# Side-chain replacements in a nanobody against a plant P-loop hydrolase

The site posed a mixed chemical problem: a binder had to cover greasy helix and strand surfaces while accommodating a histidine, a lysine and the exposed backbone of a glycine-rich loop. The target was a P-loop containing nucleoside triphosphate hydrolase from Asteroideae, possibly a single domain of the protein. All structures and binding outcomes here were computed, and none was measured.

Target sequence: MIGIWGMGGGGKTTLARAVYVHISTYFDCKSFIENVSEASKKFGLKELQEQVLSDVLYDENIYVKSVSDGKNLMKKILPSRKVLVVLDDVDDIEQLEALAGGPNWFTPGSKIIITTRDTHVLVAHHVKFIYNIN

Starting nanobody: EVQLVESGGGLVQPGGSLRLSCAASGRTSDILFIGWFRQAPGQEREFVALIFWSDGVTDYSDSAKGRFTISRDNAKNTVYLQMNSLKPEDTGVYFCAALEDGPDWEAYWGQGTQVTVSS

The two are predicted to dock like this:
């Protein structure tokens, strides 16, 4: 079972970081991806996939061939660990599809926190809102 | 299920102070944190402060740091927001919210209390 949390409004990143820092010791692995909207445009989604996998595996030498390859690799690796992942400032469904594509990517007890300025992205991805500010 | 009731809002002059209360009832044993949020007219709701339930660790937005203090009375299941040096920009409806820890995270919101800072 995967807890997914979406936030609208100001201070979202501050809140997400405070929670991330406080609870991270309860998880095997953790990854905080700041400003996904900007980073995906600047570096591409496969680079963000590499960052998540690198954080989870504690391995700086992760290579992702394509976004599709990254999704398959994440599906194989993420279920083996209790992970805490924060995806900050998501603005496109493709970002969620690439980085947290579905509940079968994760083991029970893993938590994925998503911050966004556009809650329609969460609805389109069928994210269960735990924390809807609006 | 957690029920939250805010109180303590009102009209205050710039530079003044208010203390907001958030009384929690129902199933409070699994609360991860209680936070304060505010919404100015025509604006999105924004984070102000939080306090973690288990250990009392606090955190604040940039706009709240140095002026606002969040605290908890464990005996009463009540969280307070002490707001000092209030500015017109602090005007809005203040909501408390609880995040319940568990297999699924669930959020519970109060109804809000109005704070108006005006001369």
């Amino acid at each position: 079972m995967i807890g997914i949390w979406g936030m609208g409004g100001g201070g979202k990143t501050t809140l997400a970081r405070a929670v991330y820092v406080h609870i991270s010791t309860y998880f095997d692995c953790k990854s905080f991806i700041e400003n996904v909207s900007e980073a995906s445009k600047k570096f591409g989604l496969k680079e963000l996939q590499e960052q998540v996998l690198s954080d989870v595996l504690y391995d700086e030498n992760i290579y992702v061939k394509s976004v599709s390859d990254g999704k398959n690799l994440m599906k194989k690796i993420l279920p083996s660990r209790k992970v805490l992942v924060v995806l900050d400032d998501v603005d496109d469904i493709e970002q969620l599809e690439a980085l947290a594509g579905g509940p079968n990517w994760f083991t029970p007890g893993s938590k994925i926190i998503i911050t966004t300025r556009d809650t329609h992205v969460l609805v389109a991805h069928h994210v269960k809102f735990i924390y809807n500010i609006n | 299920e957690v029920q939250l009731v805010e109180s303590g809002g009102g009209l205050v002059q710039p530079g003044g102070s208010l203390r907001l209360s958030c009384a929690a009832s129902g199933r409070t044993s699994d609360i991860l944190f209680i936070g304060w949020f505010r919404q100015a007219p025509g604006q999105e709701r924004e984070f102000v402060a939080l306090i973690f339930w288990s250990d009392g660790v606090t955190d604040y937005s940039d706009s709240a740091k140095g002026r606002f203090t969040i605290s908890r009375d464990n005996a009463k299941n009540t969280v307070y927001l002490q707001m000092n040096s209030l500015k017109p920009e602090d005007t809005g409806v203040y909501f408390c919210a609880a995040l319940e820890d568990g297999p699924d995270w669930e959020a519970y919101w109060g109804q809000g209390t109005q704070v108006t800072v005006s001369s």

Residues were numbered sequentially along each chain, without an antibody numbering scheme. Every replacement was made in the nanobody, and each mutant was compared with the baseline, the best design up to that point.

## 1. L99→G

L99→G in CDR3 was predicted to bind far worse. The leucine had only grazed target Y131, and glycine made no lasting contact. Nanobody L50 gained contact with target L15, while nanobody W109 lost target I133. Such small changes hardly explained the drop, although glycine may have loosened the loop.

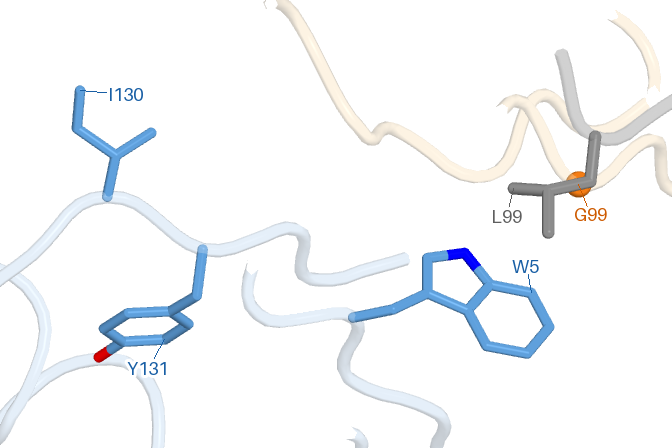
L99→G near target W5, I130 and Y131, with the old side chain in gray, the new residue in orange and target residues in blue. In every panel, a dashed line is a polar contact in that particular model; the text goes by what most predictions agree on, which may be fewer bonds.

## 2. F33→P/D55→E/L99→W

Predicted binding was much worse for F33→P/D55→E/L99→W, which had no reliable placement on the target. F33 in CDR1 had lain against target L15, V19 and Y131, D55 in CDR2 had hydrogen-bonded to target H22, and L99 had brushed target Y131. No single replacement could be blamed.

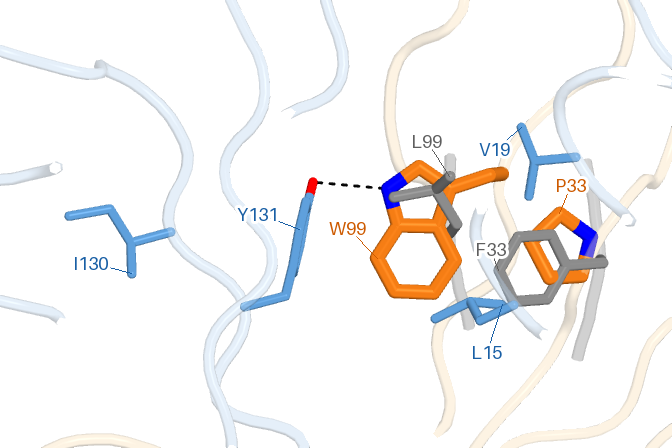
L99→W and F33→P with target L15, V19, I130 and Y131.

## 3. F33→I

F33→I was also predicted to bind far worse, with no dependable model of the complex. Isoleucine kept the hydrophobic character, but its shorter, branched side chain probably could not span target L15, V19 and Y131 as the flat ring had.

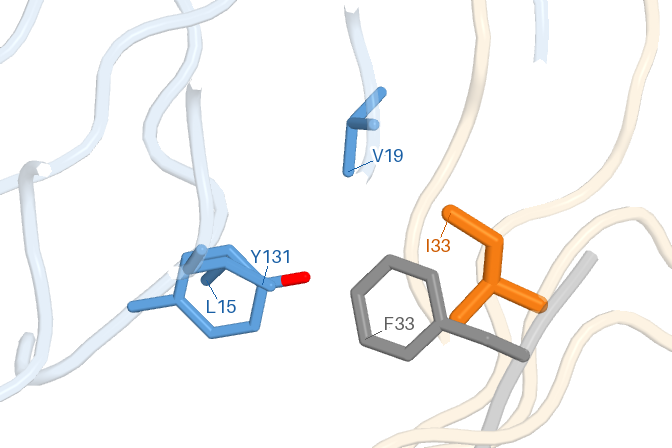
F33→I beside target L15, V19 and Y131.

## 4. F52→Y

With F52→Y in CDR2, the nanobody was predicted to bind much worse, and its position became uncertain. The phenyl ring had rested on V19 and H22 of the target helix. Tyrosine added only a hydroxyl, suggesting that this spot was poorly suited to a polar group.

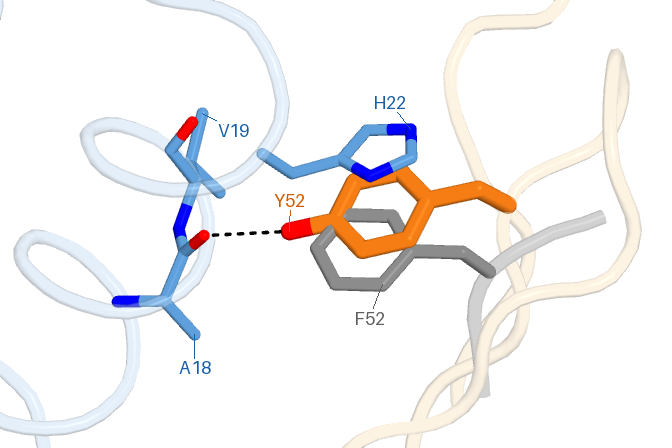
F52→Y beside target A18, V19 and H22.

## 5. F52→Q

The F52→Q mutant was likewise predicted to bind far worse and could not be placed reliably. A flexible amide replaced the ring that had covered target V19 and H22. Together with the tyrosine result, this pointed to a preference for a nonpolar ring.

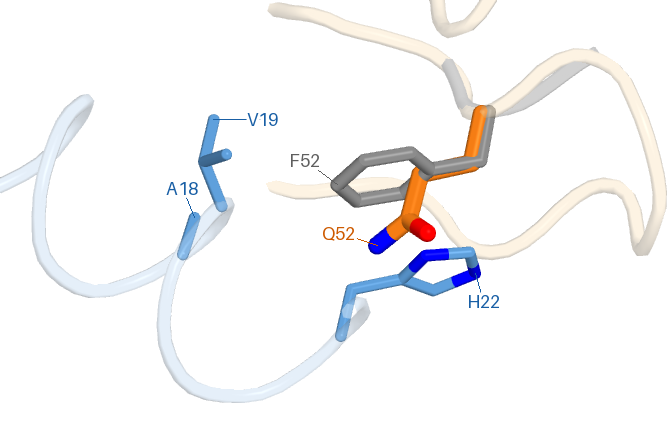
F52→Q laid onto the earlier design's pose, with target A18, V19 and H22.

## 6. D59→E

D59→E in CDR2 was predicted to bind better and became the baseline. Both acids touched target A18, so the local contacts did not explain the gain. Elsewhere, nanobody R45 gained contact and a backbone hydrogen bond with target Y131, and L99 reached target I130. Nanobody A97 and A107 left target Y131, and F37 left target I133. The extra methylene may have let the nanobody settle differently.

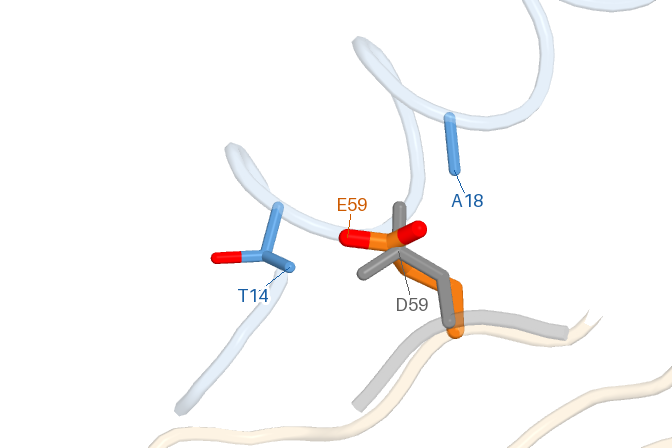
D59→E near target T14 and A18.

## 7. L50→V/F52→Y/D55→N

The CDR2 mutant L50→V/F52→Y/D55→N was predicted to bind far worse, with no trustworthy binding geometry. L50 had lightly touched target L15, F52 had covered target V19 and H22, and D55 had hydrogen-bonded to that histidine. F52→Y had been damaging alone and may have sufficed here, leaving the other two effects unknown.

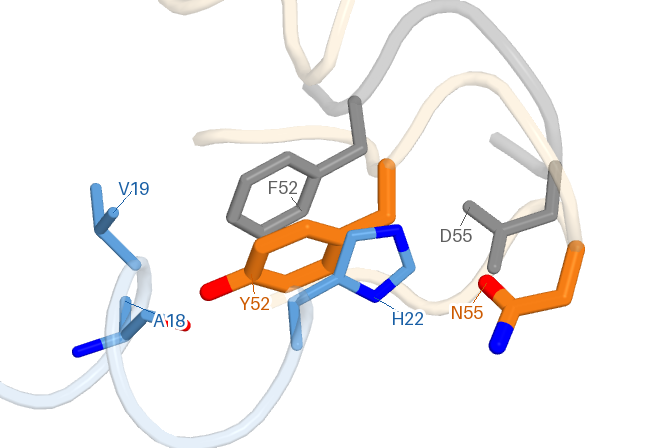
F52→Y and D55→N with target A18, V19 and H22.

## 8. S54→D/D101→V/A107→E

Predicted binding was better with S54→D/D101→V/A107→E, and all three replacements were carried forward. In CDR2, S54 had only skimmed target H22, whereas D54 hydrogen-bonded to it and neighboring D55 let go. In CDR3, V101 remained marginal at target K111, like the aspartate before it. E107 lightly touched target W5 and I130, where alanine had sat against I130. Nanobody R45 lost its hydrogen bond to target Y131. A carboxylate at 54 plausibly suited the histidine, but no replacement could be credited individually.

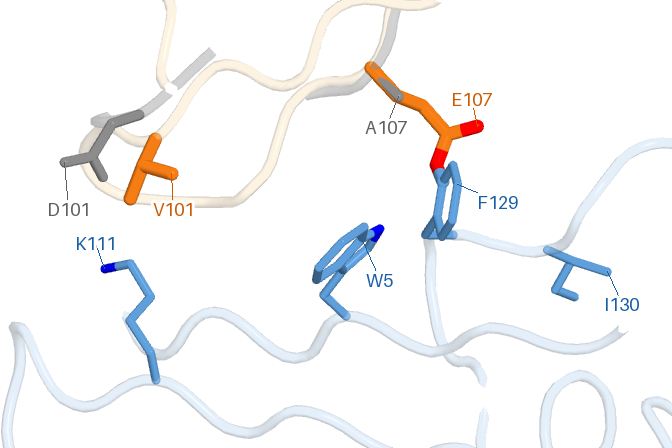
A107→E and D101→V with target W5, K111, F129 and I130.

## 9. F33→L

F33→L was predicted to bind much worse than the new baseline. Phenylalanine had by now been contacting target W5, L15 and V19, while leucine scarcely reached the last two. The nanobody moved, and its F47 lost target L15. As with isoleucine, an aliphatic side chain seemed unable to fill the ring's place.

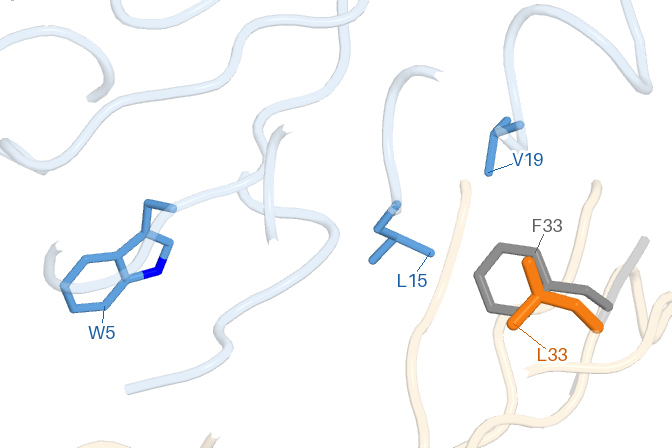
F33→L among target W5, L15 and V19.

## 10. E59→D

The reversion E59→D was predicted to bind far worse. Aspartate still touched target A18, but the nanobody sat differently. The longer acid was thus favored in two backgrounds, implicating reach or flexibility, since the charge was the same.

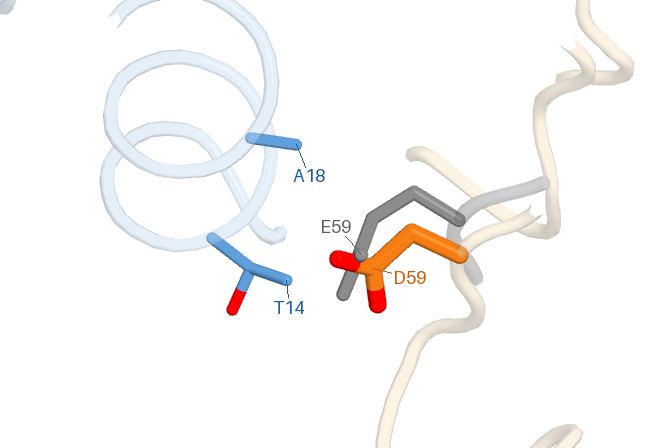
E59→D near target T14 and A18.

## 11. L99→R/E106→D/E107→T

In CDR3, L99→R/E106→D/E107→T was predicted to bind far worse and yielded no credible complex. L99 had rested on target W5, E106 had made no persistent contact, and E107 had grazed target W5 and I130. Putting a charge in place of leucine may have been costly, but its effect was not isolated.

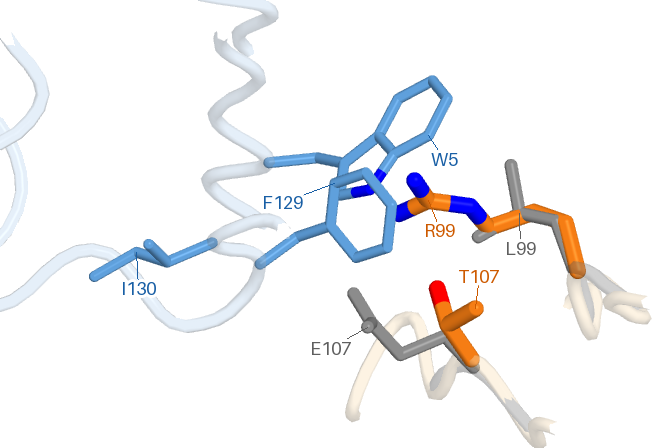
E107→T and L99→R laid onto the earlier design's pose, with target W5, F129 and I130.

## 12. F52→L/D54→A/L99→F

Much worse binding was predicted for F52→L/D54→A/L99→F, whose placement was uncertain. The mutant removed the ring over target A18, V19 and H22 and the carboxylate bonded to H22, and it enlarged the residue against target W5. Any of these could have contributed.

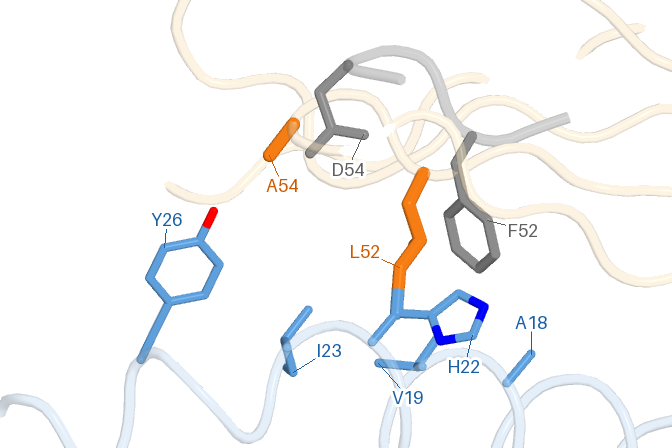
F52→L and D54→A with target A18, V19, H22, I23 and Y26.

## 13. L99→Q

L99→Q was predicted to bind far worse. Glutamine gave up leucine's contact with target W5 and hydrogen-bonded to target Y131 instead. The new bond apparently did not compensate for losing a nonpolar side chain here.

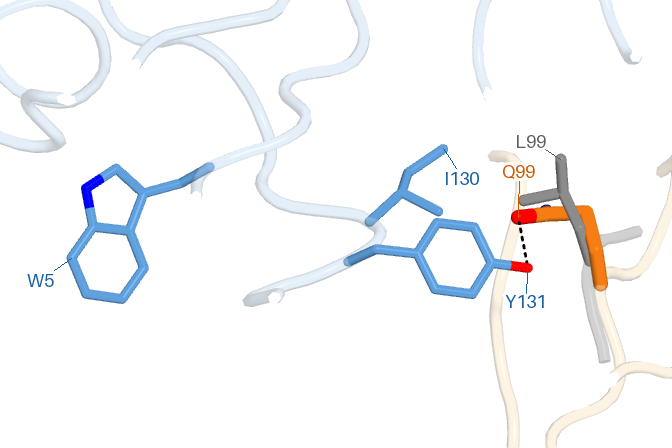
L99→Q near target W5, I130 and Y131.

## 14. L32→V

Shortening a CDR1 side chain with L32→V gave much worse predicted binding. Valine still met target I23, but the nanobody was repositioned. Its D55 took over the hydrogen bond to target H22 from D54, V57 gained contact with that histidine, and P103 lost its backbone bond to target K111. Leucine's length may have helped set the spacing from the helix.

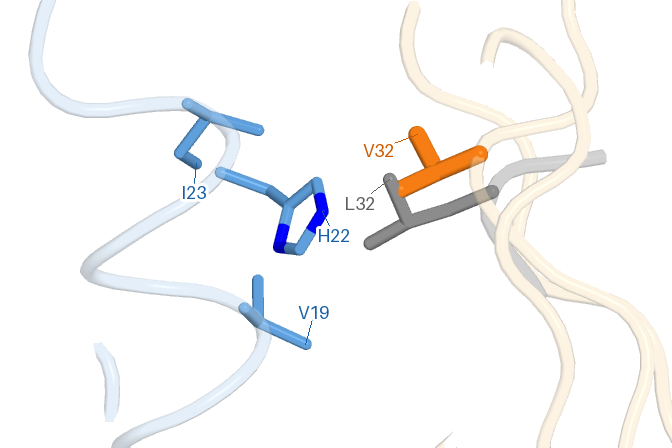
L32→V with target V19, H22 and I23.

## 15. L99→K

The L99→K mutant was predicted to bind far worse and had no well-defined position on the target. A flexible, charged side chain replaced the leucine against target W5. With the glycine and glutamine results, this suggested that position 99 needed a compact hydrophobic side chain, perhaps partly to support CDR3.

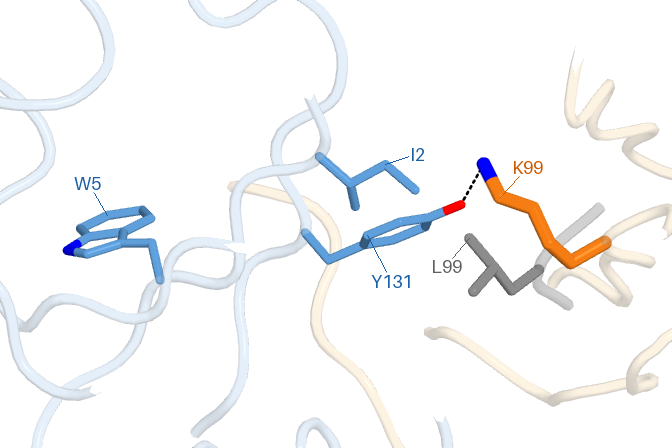
L99→K near target I2, W5 and Y131.

## 16. W105→F

W105→F in CDR3 was predicted to bind better and was retained. Tryptophan had contacted target G3, I4, W5, V19, I23, K111 and I113 and hydrogen-bonded to the G3 backbone. Phenylalanine lost that bond but kept contact with G3, W5, K111 and I113, and its backbone bonded to target K128. Nanobody R45 gained a backbone-to-backbone bond with target G10, and W109 reached target I130. The smaller ring may have seated more easily against the strands.

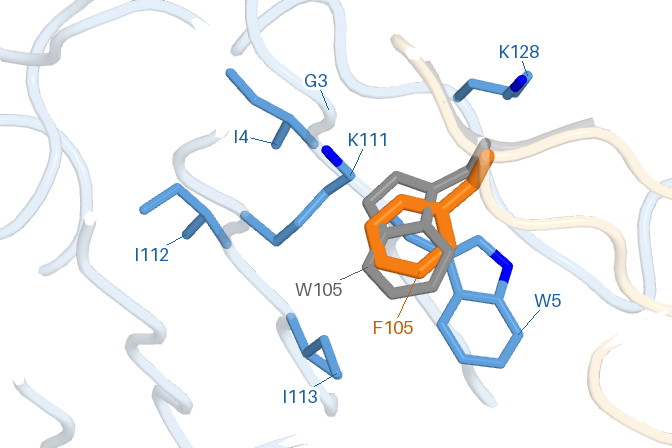
W105→F among target G3, I4, W5, K111, I112, I113 and K128.

## The resulting design

The best design carried S54→D/D59→E/D101→V/W105→F/A107→E. It was predicted to bind far better than the starting nanobody, and its interface was modelled with confidence.

Final nanobody: EVQLVESGGGLVQPGGSLRLSCAASGRTSDILFIGWFRQAPGQEREFVALIFWDDGVTEYSDSAKGRFTISRDNAKNTVYLQMNSLKPEDTGVYFCAALEVGPDFEEYWGQGTQVTVSS

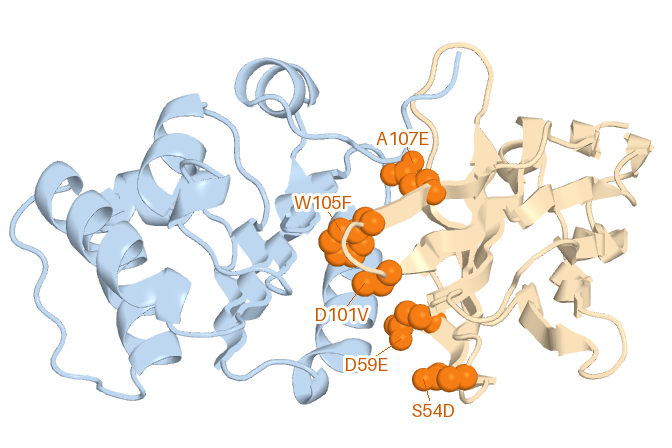
The whole final complex, with the target in pale blue, the nanobody in pale orange and side chains that differ from the start as orange spheres.

## What the target favors in a binder

Along the target helix, the predictions favored nonpolar side chains of particular shapes: nanobody F33 over L15 and V19, F52 over A18, V19 and H22, and L32 against V19 and I23. Glutamate was preferred to aspartate at nanobody position 59, beside target A18. On the target strands, the predictions favored nanobody L99 against W5 and phenylalanine over tryptophan at 105, against G3, W5, K111 and I113.

Nanobody D54 bonded to target H22, V101 lay against target K111, and E107 bonded to target W5 and the I130 backbone, although these three were supported only as a set. Other contacts came from positions never varied. Nanobody R45 and F47 paired backbones with target G10, F37 and W109 covered target I130 and Y131, and the G102 backbone bonded to target K111.

The predictions argued against aliphatic replacements at nanobody position 33, polar groups at 52, shorter side chains at 32 or 59, and glycine, polar or charged residues at 99. Side-chain fit appeared to matter more than an added hydrogen bond or a wider spread of contacts.